Interface edits in a nanobody designed against a YbaB/EbfC family protein

The target was a YbaB/EbfC DNA-binding family protein from Micromonosporaceae: MTGPIEQFRTELEASPISGRSPDGWVQVGRDRHGEISVRIEPGAFRSLSHRQLTDEIRGALTAAVADYSRISDRLFQRWGGAW

The starting binder was a nanobody of 126 residues, numbered sequentially rather than by an antibody scheme: QVQLQESGGGLVQAGGSLRLSCAASGSTDSILIMGWYRQAPGKEREFVAGIPPGGSTAYADSVKGRFTISRDNAKNTVYLQMNSLKPEDTAVYYCAVLAVDILLVFSGGSGLRDYWGQGTQVTVSS

The two are predicted to dock like this:
Amino acid sequence: MTGPIEQFRTELEASPISGRSPDGWVQVGRDRHGEISVRIEPGAFRSLSHRQLTDEIRGALTAAVADYSRISDRLFQRWGGAW
Amino acid sequence: QVQLQESGGGLVQAGGSLRLSCAASGSTDSILIMGWYRQAPGKEREFVAGIPPGGSTAYADSVKGRFTISRDNAKNTVYLQMNSLKPEDTAVYYCAVLAVDILLVFSGGSGLRDYWGQGTQVTVSS
Repeated sequence: MTGPIEQFRTELEASPISGRSPDGWVQVGRDRHGEISVRIEPGAFRSLSHRQLTDEIRGALTAAVADYSRISDRLFQRWGGAW
Repeated sequence: QVQLQESGGGLVQAGGSLRLSCAASGSTDSILIMGWYRQAPGKEREFVAGIPPGGSTAYADSVKGRFTISRDNAKNTVYLQMNSLKPEDTAVYYCAVLAVDILLVFSGGSGLRDYWGQGTQVTVSS
């Protein structure tokens, strides 16, 4: 039996998410099919210290979690009346 | 990892009120939805109320107008104010949290994990 909670979870799980680092050197994503993408801009190794690159990677991942949080708020409102 | 601790259950007469609390600890920055479920003896667990970080609310039809869910994000605590209690509200009430596990987000799975409290008994007498 499919309830509103299961429909919410299914739609949330299928939602594309992405996160971009604060300075734009790193972008991560997961599309609606679960396919993972990672892009590091050319020249990052030459332009950034290893600490700076680590911070950019952490920033991109943190942004992706925030994206998931925003999506969950939106979907919850959509399914909230059908609970 | 998220740990949940419920409190506030007890015995109350019909028409009375109780307030349940559930405090979350651990990886609380990853919490998306906090909510309450209940299970009466011999019945399936049912959704009662839920609240995402942005504060919109959802309720089961059976409790609308009588129960109010709220959330204190600074304390990572969700509350359920239960008014006009009826004997049919008698159940074990479980706090539930849906959270993001960042390690799972990029491993091909959903990246979502459920956490449950141990439950608190609410008994409403006639």

The site was largely helical. The binder's CDR3 lay against target L61, V65 and Y68 and reached the charged R9, E13 and R30, while CDR1, CDR2 and part of the framework covered target I5, F8 and the surface from S69 to W83. No experiment stands behind the structures or outcomes described here; all are computed predictions. Each mutant added two edits to the working design, the best design up to that point.

1. L32N in CDR1 and S56T in CDR2 together scored far below the starting design and were dropped. Binder L32 had rested against target S69 and S72, while binder S56 only grazed target F76 and Q77. The mutant could not be placed reliably on the target, so its contacts were unknown. Replacing a packed leucine with a polar amide was the more obvious suspect.

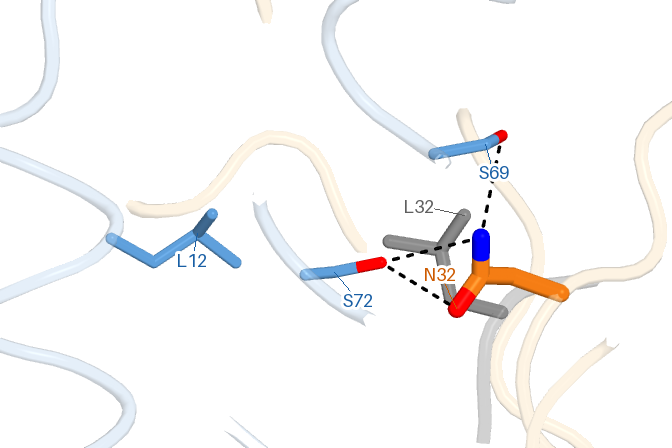
L32N beside target L12, S69 and S72, with the old side chain in gray, the new one in orange and target residues in blue. In every panel, a dashed line is a polar contact in that particular model; some don't hold up in repeat predictions, and the text doesn't count them.

2. The mutant carrying G50F in CDR2 and G109S in CDR3 scored above the starting design and became the working design. Binder G50 had scarcely reached target F76, whereas the phenylalanine met M1, I5, F76 and W83, plausibly filling a hydrophobic gap. Binder S109 lost the glycine's backbone hydrogen bond to target R30, but nearby binder S110 and L112 gained hydrogen bonds to target E13 and R9, respectively. Either edit could have contributed.

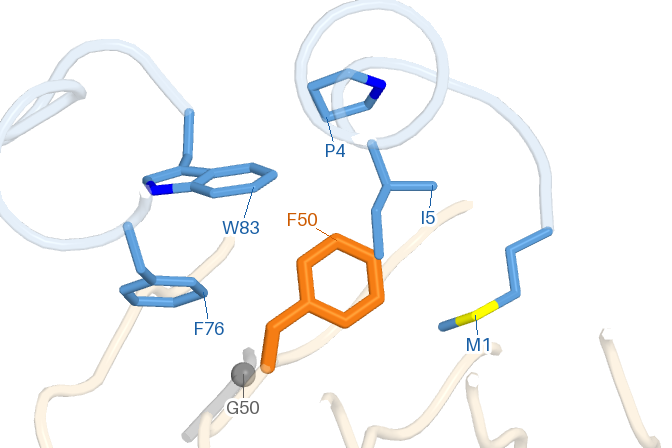
G50F among target M1, P4, I5, F76 and W83.

3. With T57S in CDR2 and L112G in CDR3, the binder scored far below the working design, which was retained. Binder L112 had lain against target R9, L12 and Y68, whereas binder T57 only brushed target F76. No dependable model of the complex emerged. Glycine removes the side chain and loosens the backbone, and either effect could have unsettled CDR3.

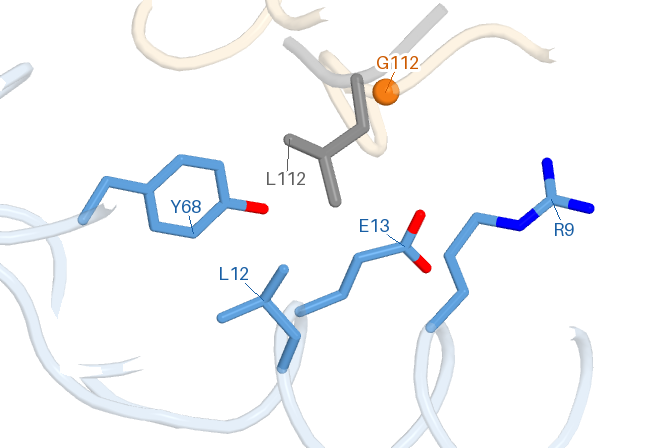
L112G with target R9, L12, E13 and Y68.

4. S56F in CDR2, paired with L103F in CDR3, scored far below the working design and was discarded. Binder F56 kept the contact with target F76 and added G80 and W83, but binder A58 lost its own contact with that F76. Binder F103 gave up the leucine's faint contact with target L61. The new CDR2 ring may have displaced existing packing, although the contacts did not explain so large a fall.

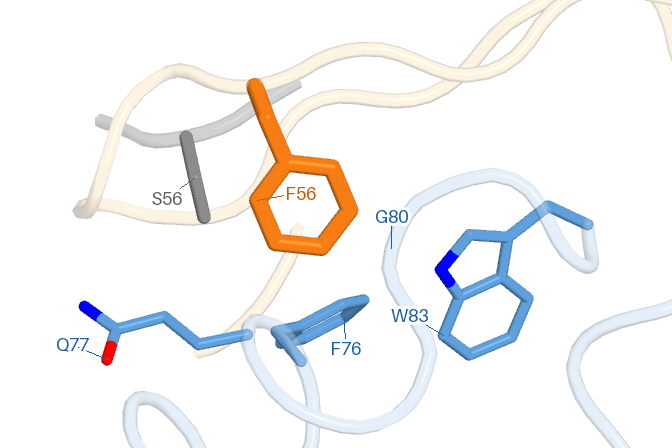
S56F near target F76, Q77, G80 and W83.

5. The CDR3 edits I102L and S110T scored far below the working design and were not kept. Binder L102 still met target L61 and V65 but no longer A64. Binder T110 retained a backbone hydrogen bond to target Y68 while losing the serine's hydrogen bonds to E13 and R30. Both edits preserved chemical character but altered branching, suggesting that shape mattered at one or both positions.

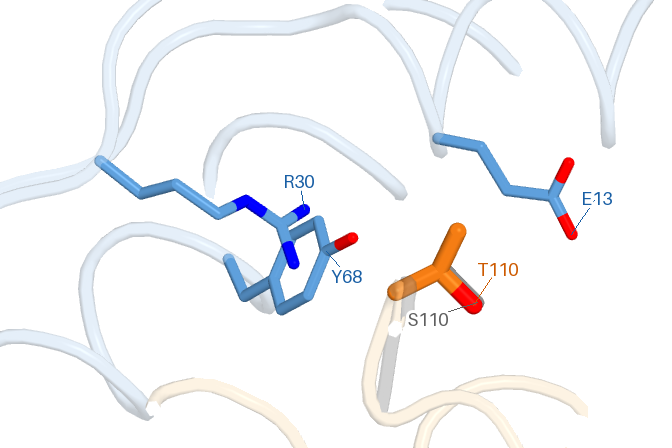
S110T with target E13, R30 and Y68.

6. Combining T57F in CDR2 with L98Y in CDR3 gave a mutant that scored far below the working design and was set aside. Binder Y98 pressed against target I5 and R9, where the leucine had made only light contacts, and binder F57 merely grazed target W83. The binder shifted, parting its F47 from target W83 and its F50 from target F76. The added bulk may have pushed it off this aromatic patch.

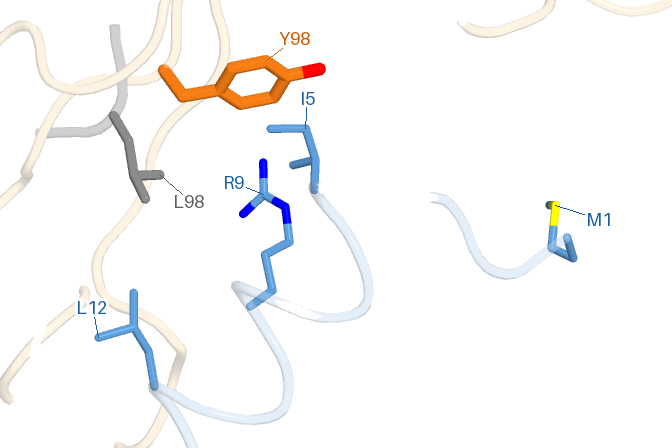
L98Y beside target M1, I5, R9 and L12.

7. A96P and L103V, both in CDR3, scored far below the working design and were dropped. Proline weakened the contact that binder A96 had made with target M1, and the shorter V103 had no consistent partner. Binder I33 also lost target F76. Proline lacks a backbone hydrogen-bond donor and may have distorted the base of the loop.

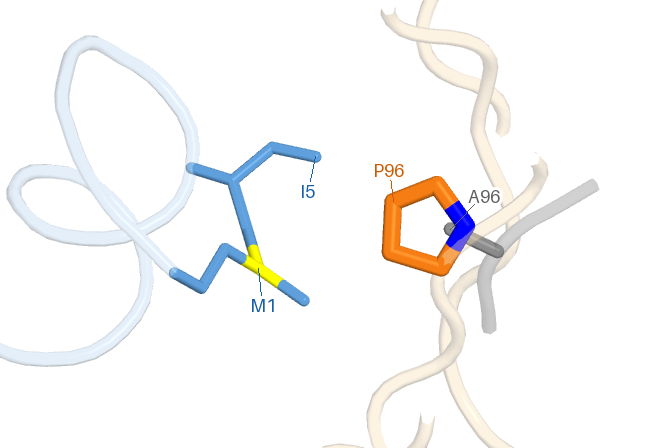
A96P near target M1 and I5.

8. The mutant with S30F in CDR1 and P53V in CDR2 scored below the working design, which stayed in place. Binder F30 settled against target V65 and S69, where the serine had hardly reached V65. Binder V53 only skimmed target D73, against which the proline had packed. That loss, or the loss of proline's rigidity, may have outweighed the new contacts.

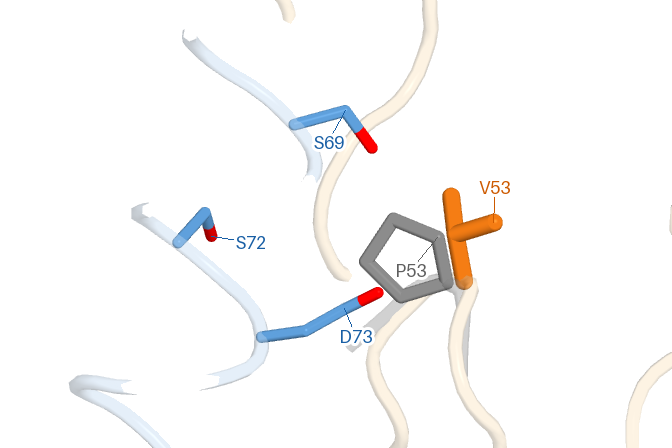
P53V with target S69, S72 and D73.

9. V97I and D114L in CDR3 scored above the working design, and both were carried forward. Binder D114 had formed a salt bridge with target R9 and a hydrogen bond to the M1 backbone; the leucine instead lay against I5 and E6. Binder I97 made no stable contact. Binder S110 lost its bond to target R30, but framework Y37 gained packing on target I5 and a hydrogen bond to its backbone. A closer fit around I5 plausibly compensated for the lost polar interactions.

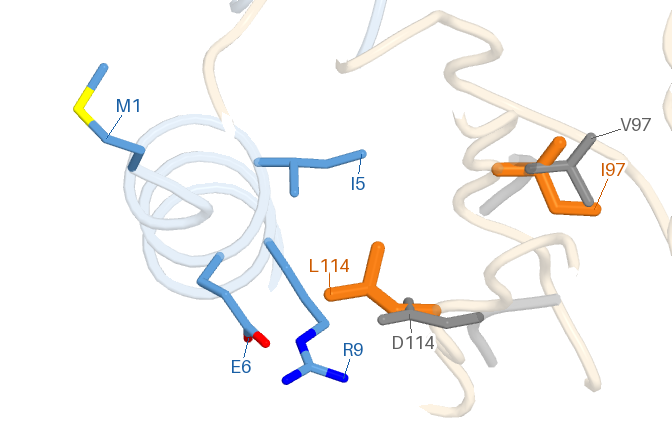
D114L and V97I with target M1, I5, E6 and R9.

10. With P53R in CDR2 and R113E in CDR3, the mutant scored above the working design and replaced it. Binder R53 touched target S69 and D73 only lightly, and binder E113 just reached target R9, where the arginine had lacked a partner. Binder Y37 added a contact with target P4. Each edit put a charge near an opposite one on the target, so electrostatics may have helped, though no salt bridge appeared.

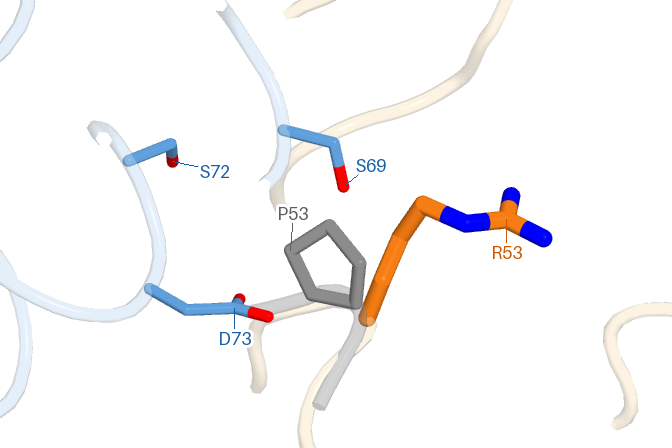
P53R near target S69, S72 and D73.

11. D29E in CDR1 and L114M in CDR3 scored far below the working design and were discarded. Binder D29 had packed against target V65, and binder L114 against target I5, E6 and R9; their replacements made only glancing contacts. Binder Y37 also lost its hold on target P4 and I5. The longer, more flexible side chains apparently fitted less snugly.

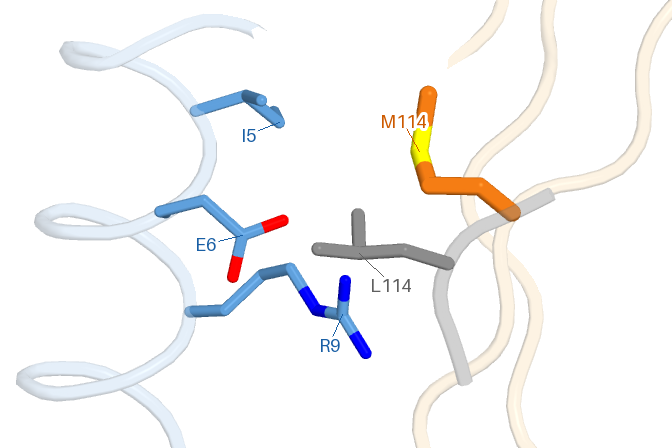
L114M beside target I5, E6 and R9.

12. The pairing of P52V in CDR2 with L112I in CDR3 scored far below the working design and was not retained. Binder I112 reproduced the leucine's contacts with target R9, L12, E13 and Y68. Binder V52, however, only brushed target F76, on which the proline had rested, and CDR1 lost contacts with target V65, S72 and F76. This pointed toward position 52 without excluding a cost from the isoleucine.

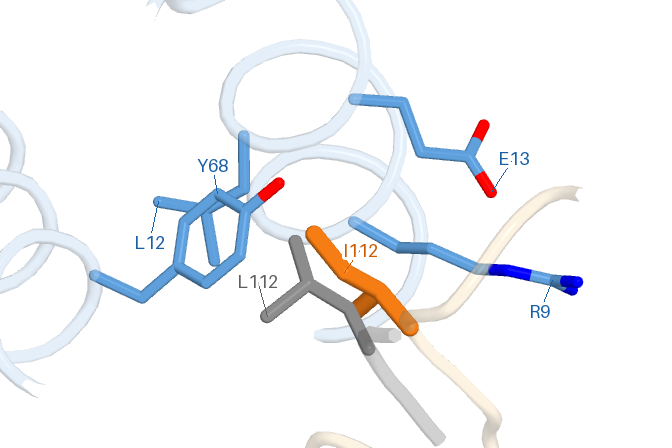
L112I among target R9, L12, E13 and Y68.

13. I97A and L98Y in CDR3 scored far below the working design, leaving it unchanged. Binder L98 had by now packed against target F8 and R9, and the tyrosine exchanged these for I5. Binder A97 had no lasting contact, and binder Y37 lost its hydrogen bond to the target I5 backbone. Tyrosine had thus accompanied two large falls, suggesting that it was too bulky here, although it was never tested alone.

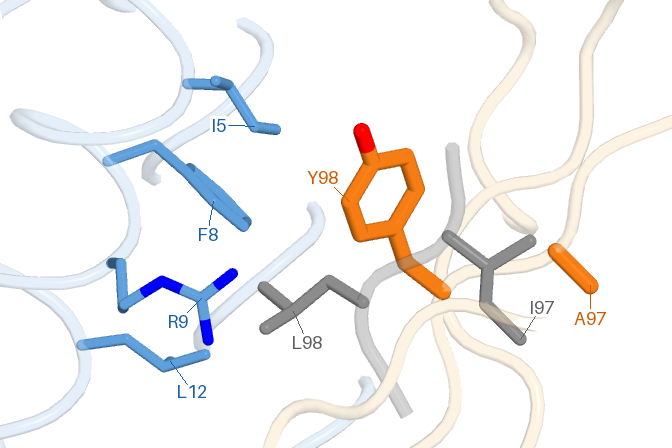
L98Y and I97A with target I5, F8, R9 and L12.

14. A mutant bearing D29Y in CDR1 and L112F in CDR3 scored far below the working design and was dropped. Binder Y29 lost the aspartate's contact with target V65. Binder F112 kept the leucine's packing partners but not its backbone hydrogen bond to target R9, and binder L32 came away from target S69 and S72. The larger rings may have kept the loops from seating closely.

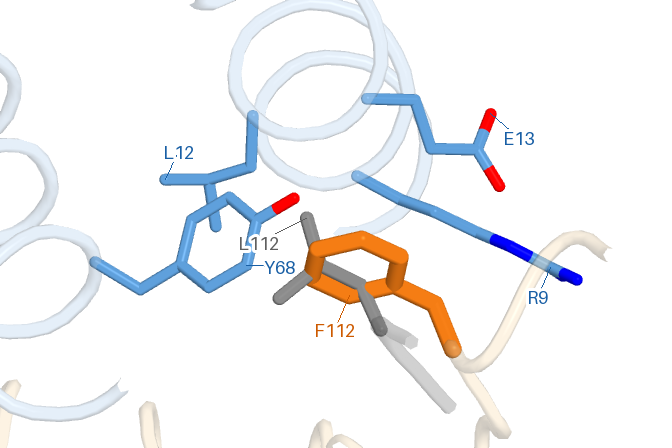
L112F beside target R9, L12, E13 and Y68.

15. P52A in CDR2 and I102T in CDR3 scored far below the working design and were set aside. Binder A52 preserved the contact with target F76. Binder I102 had spanned target L61, A64, V65 and Y68, but threonine held only V65, and binder V105 left target R30 and I36. A smaller, polar side chain probably suited this hydrophobic patch poorly.

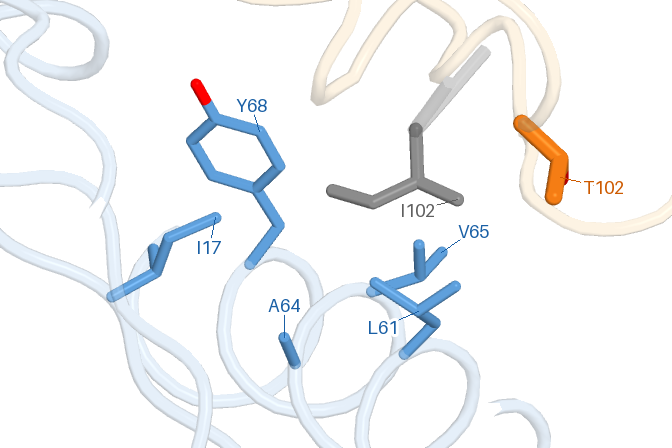
I102T with target I17, L61, A64, V65 and Y68.

16. With F50L in CDR2 and I102D in CDR3, the binder scored far below the working design, and neither edit was kept. Binder L50 retained target I5 and F76 but traded W83 for P4. Binder D102 made only a faint contact with target V65. Burying a carboxylate among nonpolar groups is costly, which probably accounted for the packing lost there.

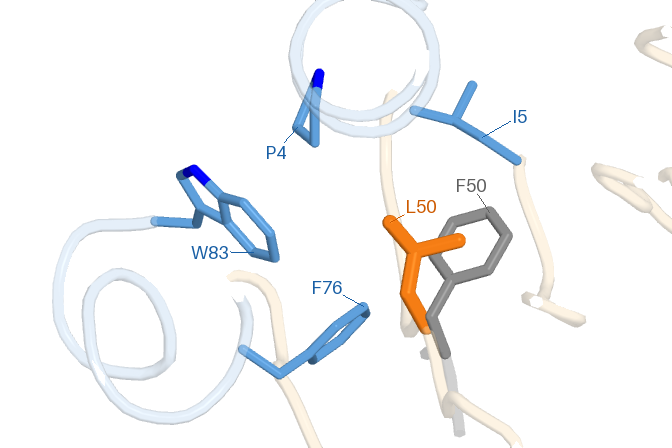
F50L among target P4, I5, F76 and W83.

17. The CDR3 pair I102F and L114R scored far below the working design and was discarded. Binder F102 held target V65 and Y68 but lost L61 and A64, so hydrophobicity alone seemed insufficient. Binder R114 kept only target I5 and may have been repelled by target R9.

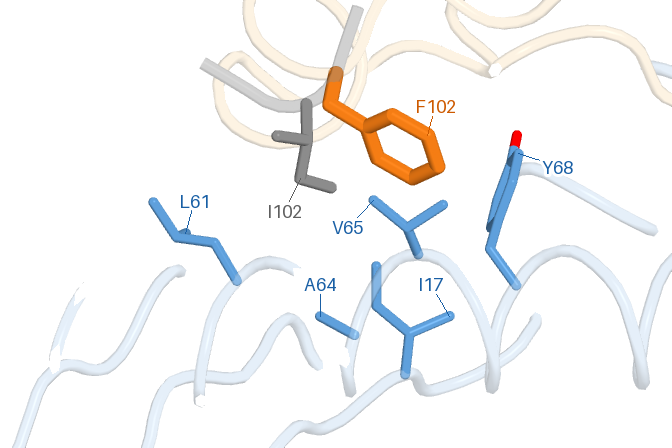
I102F near target I17, L61, A64, V65 and Y68.

18. L32Q in CDR1 with S56M in CDR2 scored far below the working design and was not carried forward. Binder Q32 formed hydrogen bonds to target S69 and S72, against which the leucine had packed, while binder M56 only grazed target F76. Elsewhere, binder D29 lost target V65 and binder Y37 lost its bond to the target I5 backbone. The new hydrogen bonds may have done little more than replace those with water.

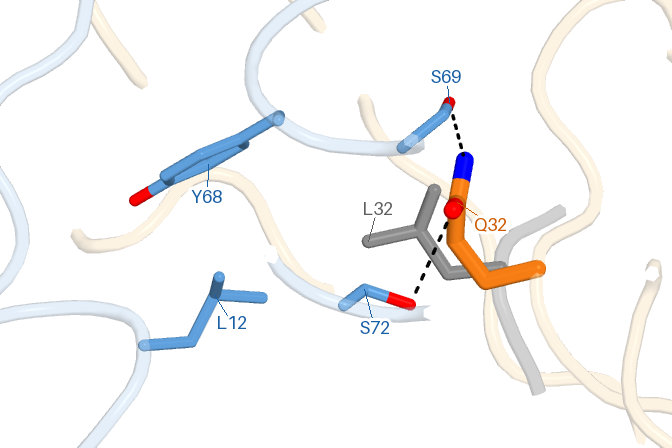
L32Q with target L12, Y68, S69 and S72.

The best design overall was mutant 10, which carried G50F, P53R, V97I, G109S, R113E and D114L. It scored far above the starting design, and its interface was predicted with confidence.

Its sequence was: QVQLQESGGGLVQAGGSLRLSCAASGSTDSILIMGWYRQAPGKEREFVAFIPRGGSTAYADSVKGRFTISRDNAKNTVYLQMNSLKPEDTAVYYCAILAVDILLVFSGSSGLELYWGQGTQVTVSS

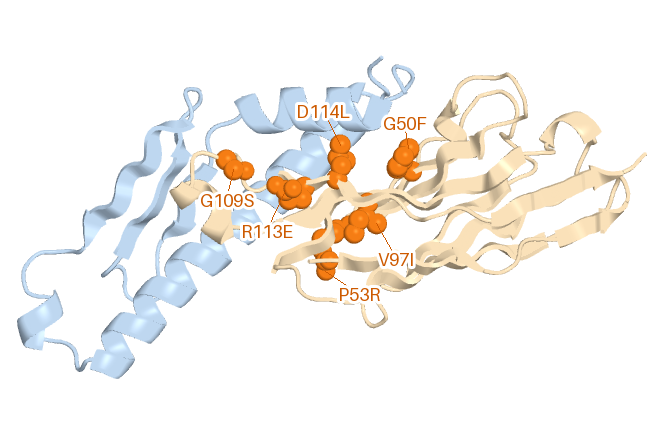
The whole final complex, with the target in pale blue, the binder in pale orange and side chains that differ from the start as orange spheres.

Because edits always came in pairs, preferences at single positions remain inferences. The predictions favored a broad, closely fitted and mostly nonpolar interface. In CDR3 this meant isoleucine at 102 against target L61, A64, V65 and Y68, and leucines at 98, 112 and 114 along the target's first helix. Around target F76 and W83 they favored an aromatic ring at binder position 50, supported by binder I33, F47, P52 and A58, with leucine at 32 against target S69 and S72. Binder Y37, G54, S110 and L112 supplied hydrogen bonds, and peripheral charges opposite to target D73 and R9 appeared compatible with better predicted binding.

The predictions disfavored mutants with polar residues at binder positions 32 or 102, tyrosine at 98, proline at 96, or methionine or arginine at 114. Even conservative changes of shape at 102, 110 and 112 accompanied large falls. Added bulk was best avoided where it displaced existing packing, and seemed most useful where, as at position 50, there was hydrophobic space to fill.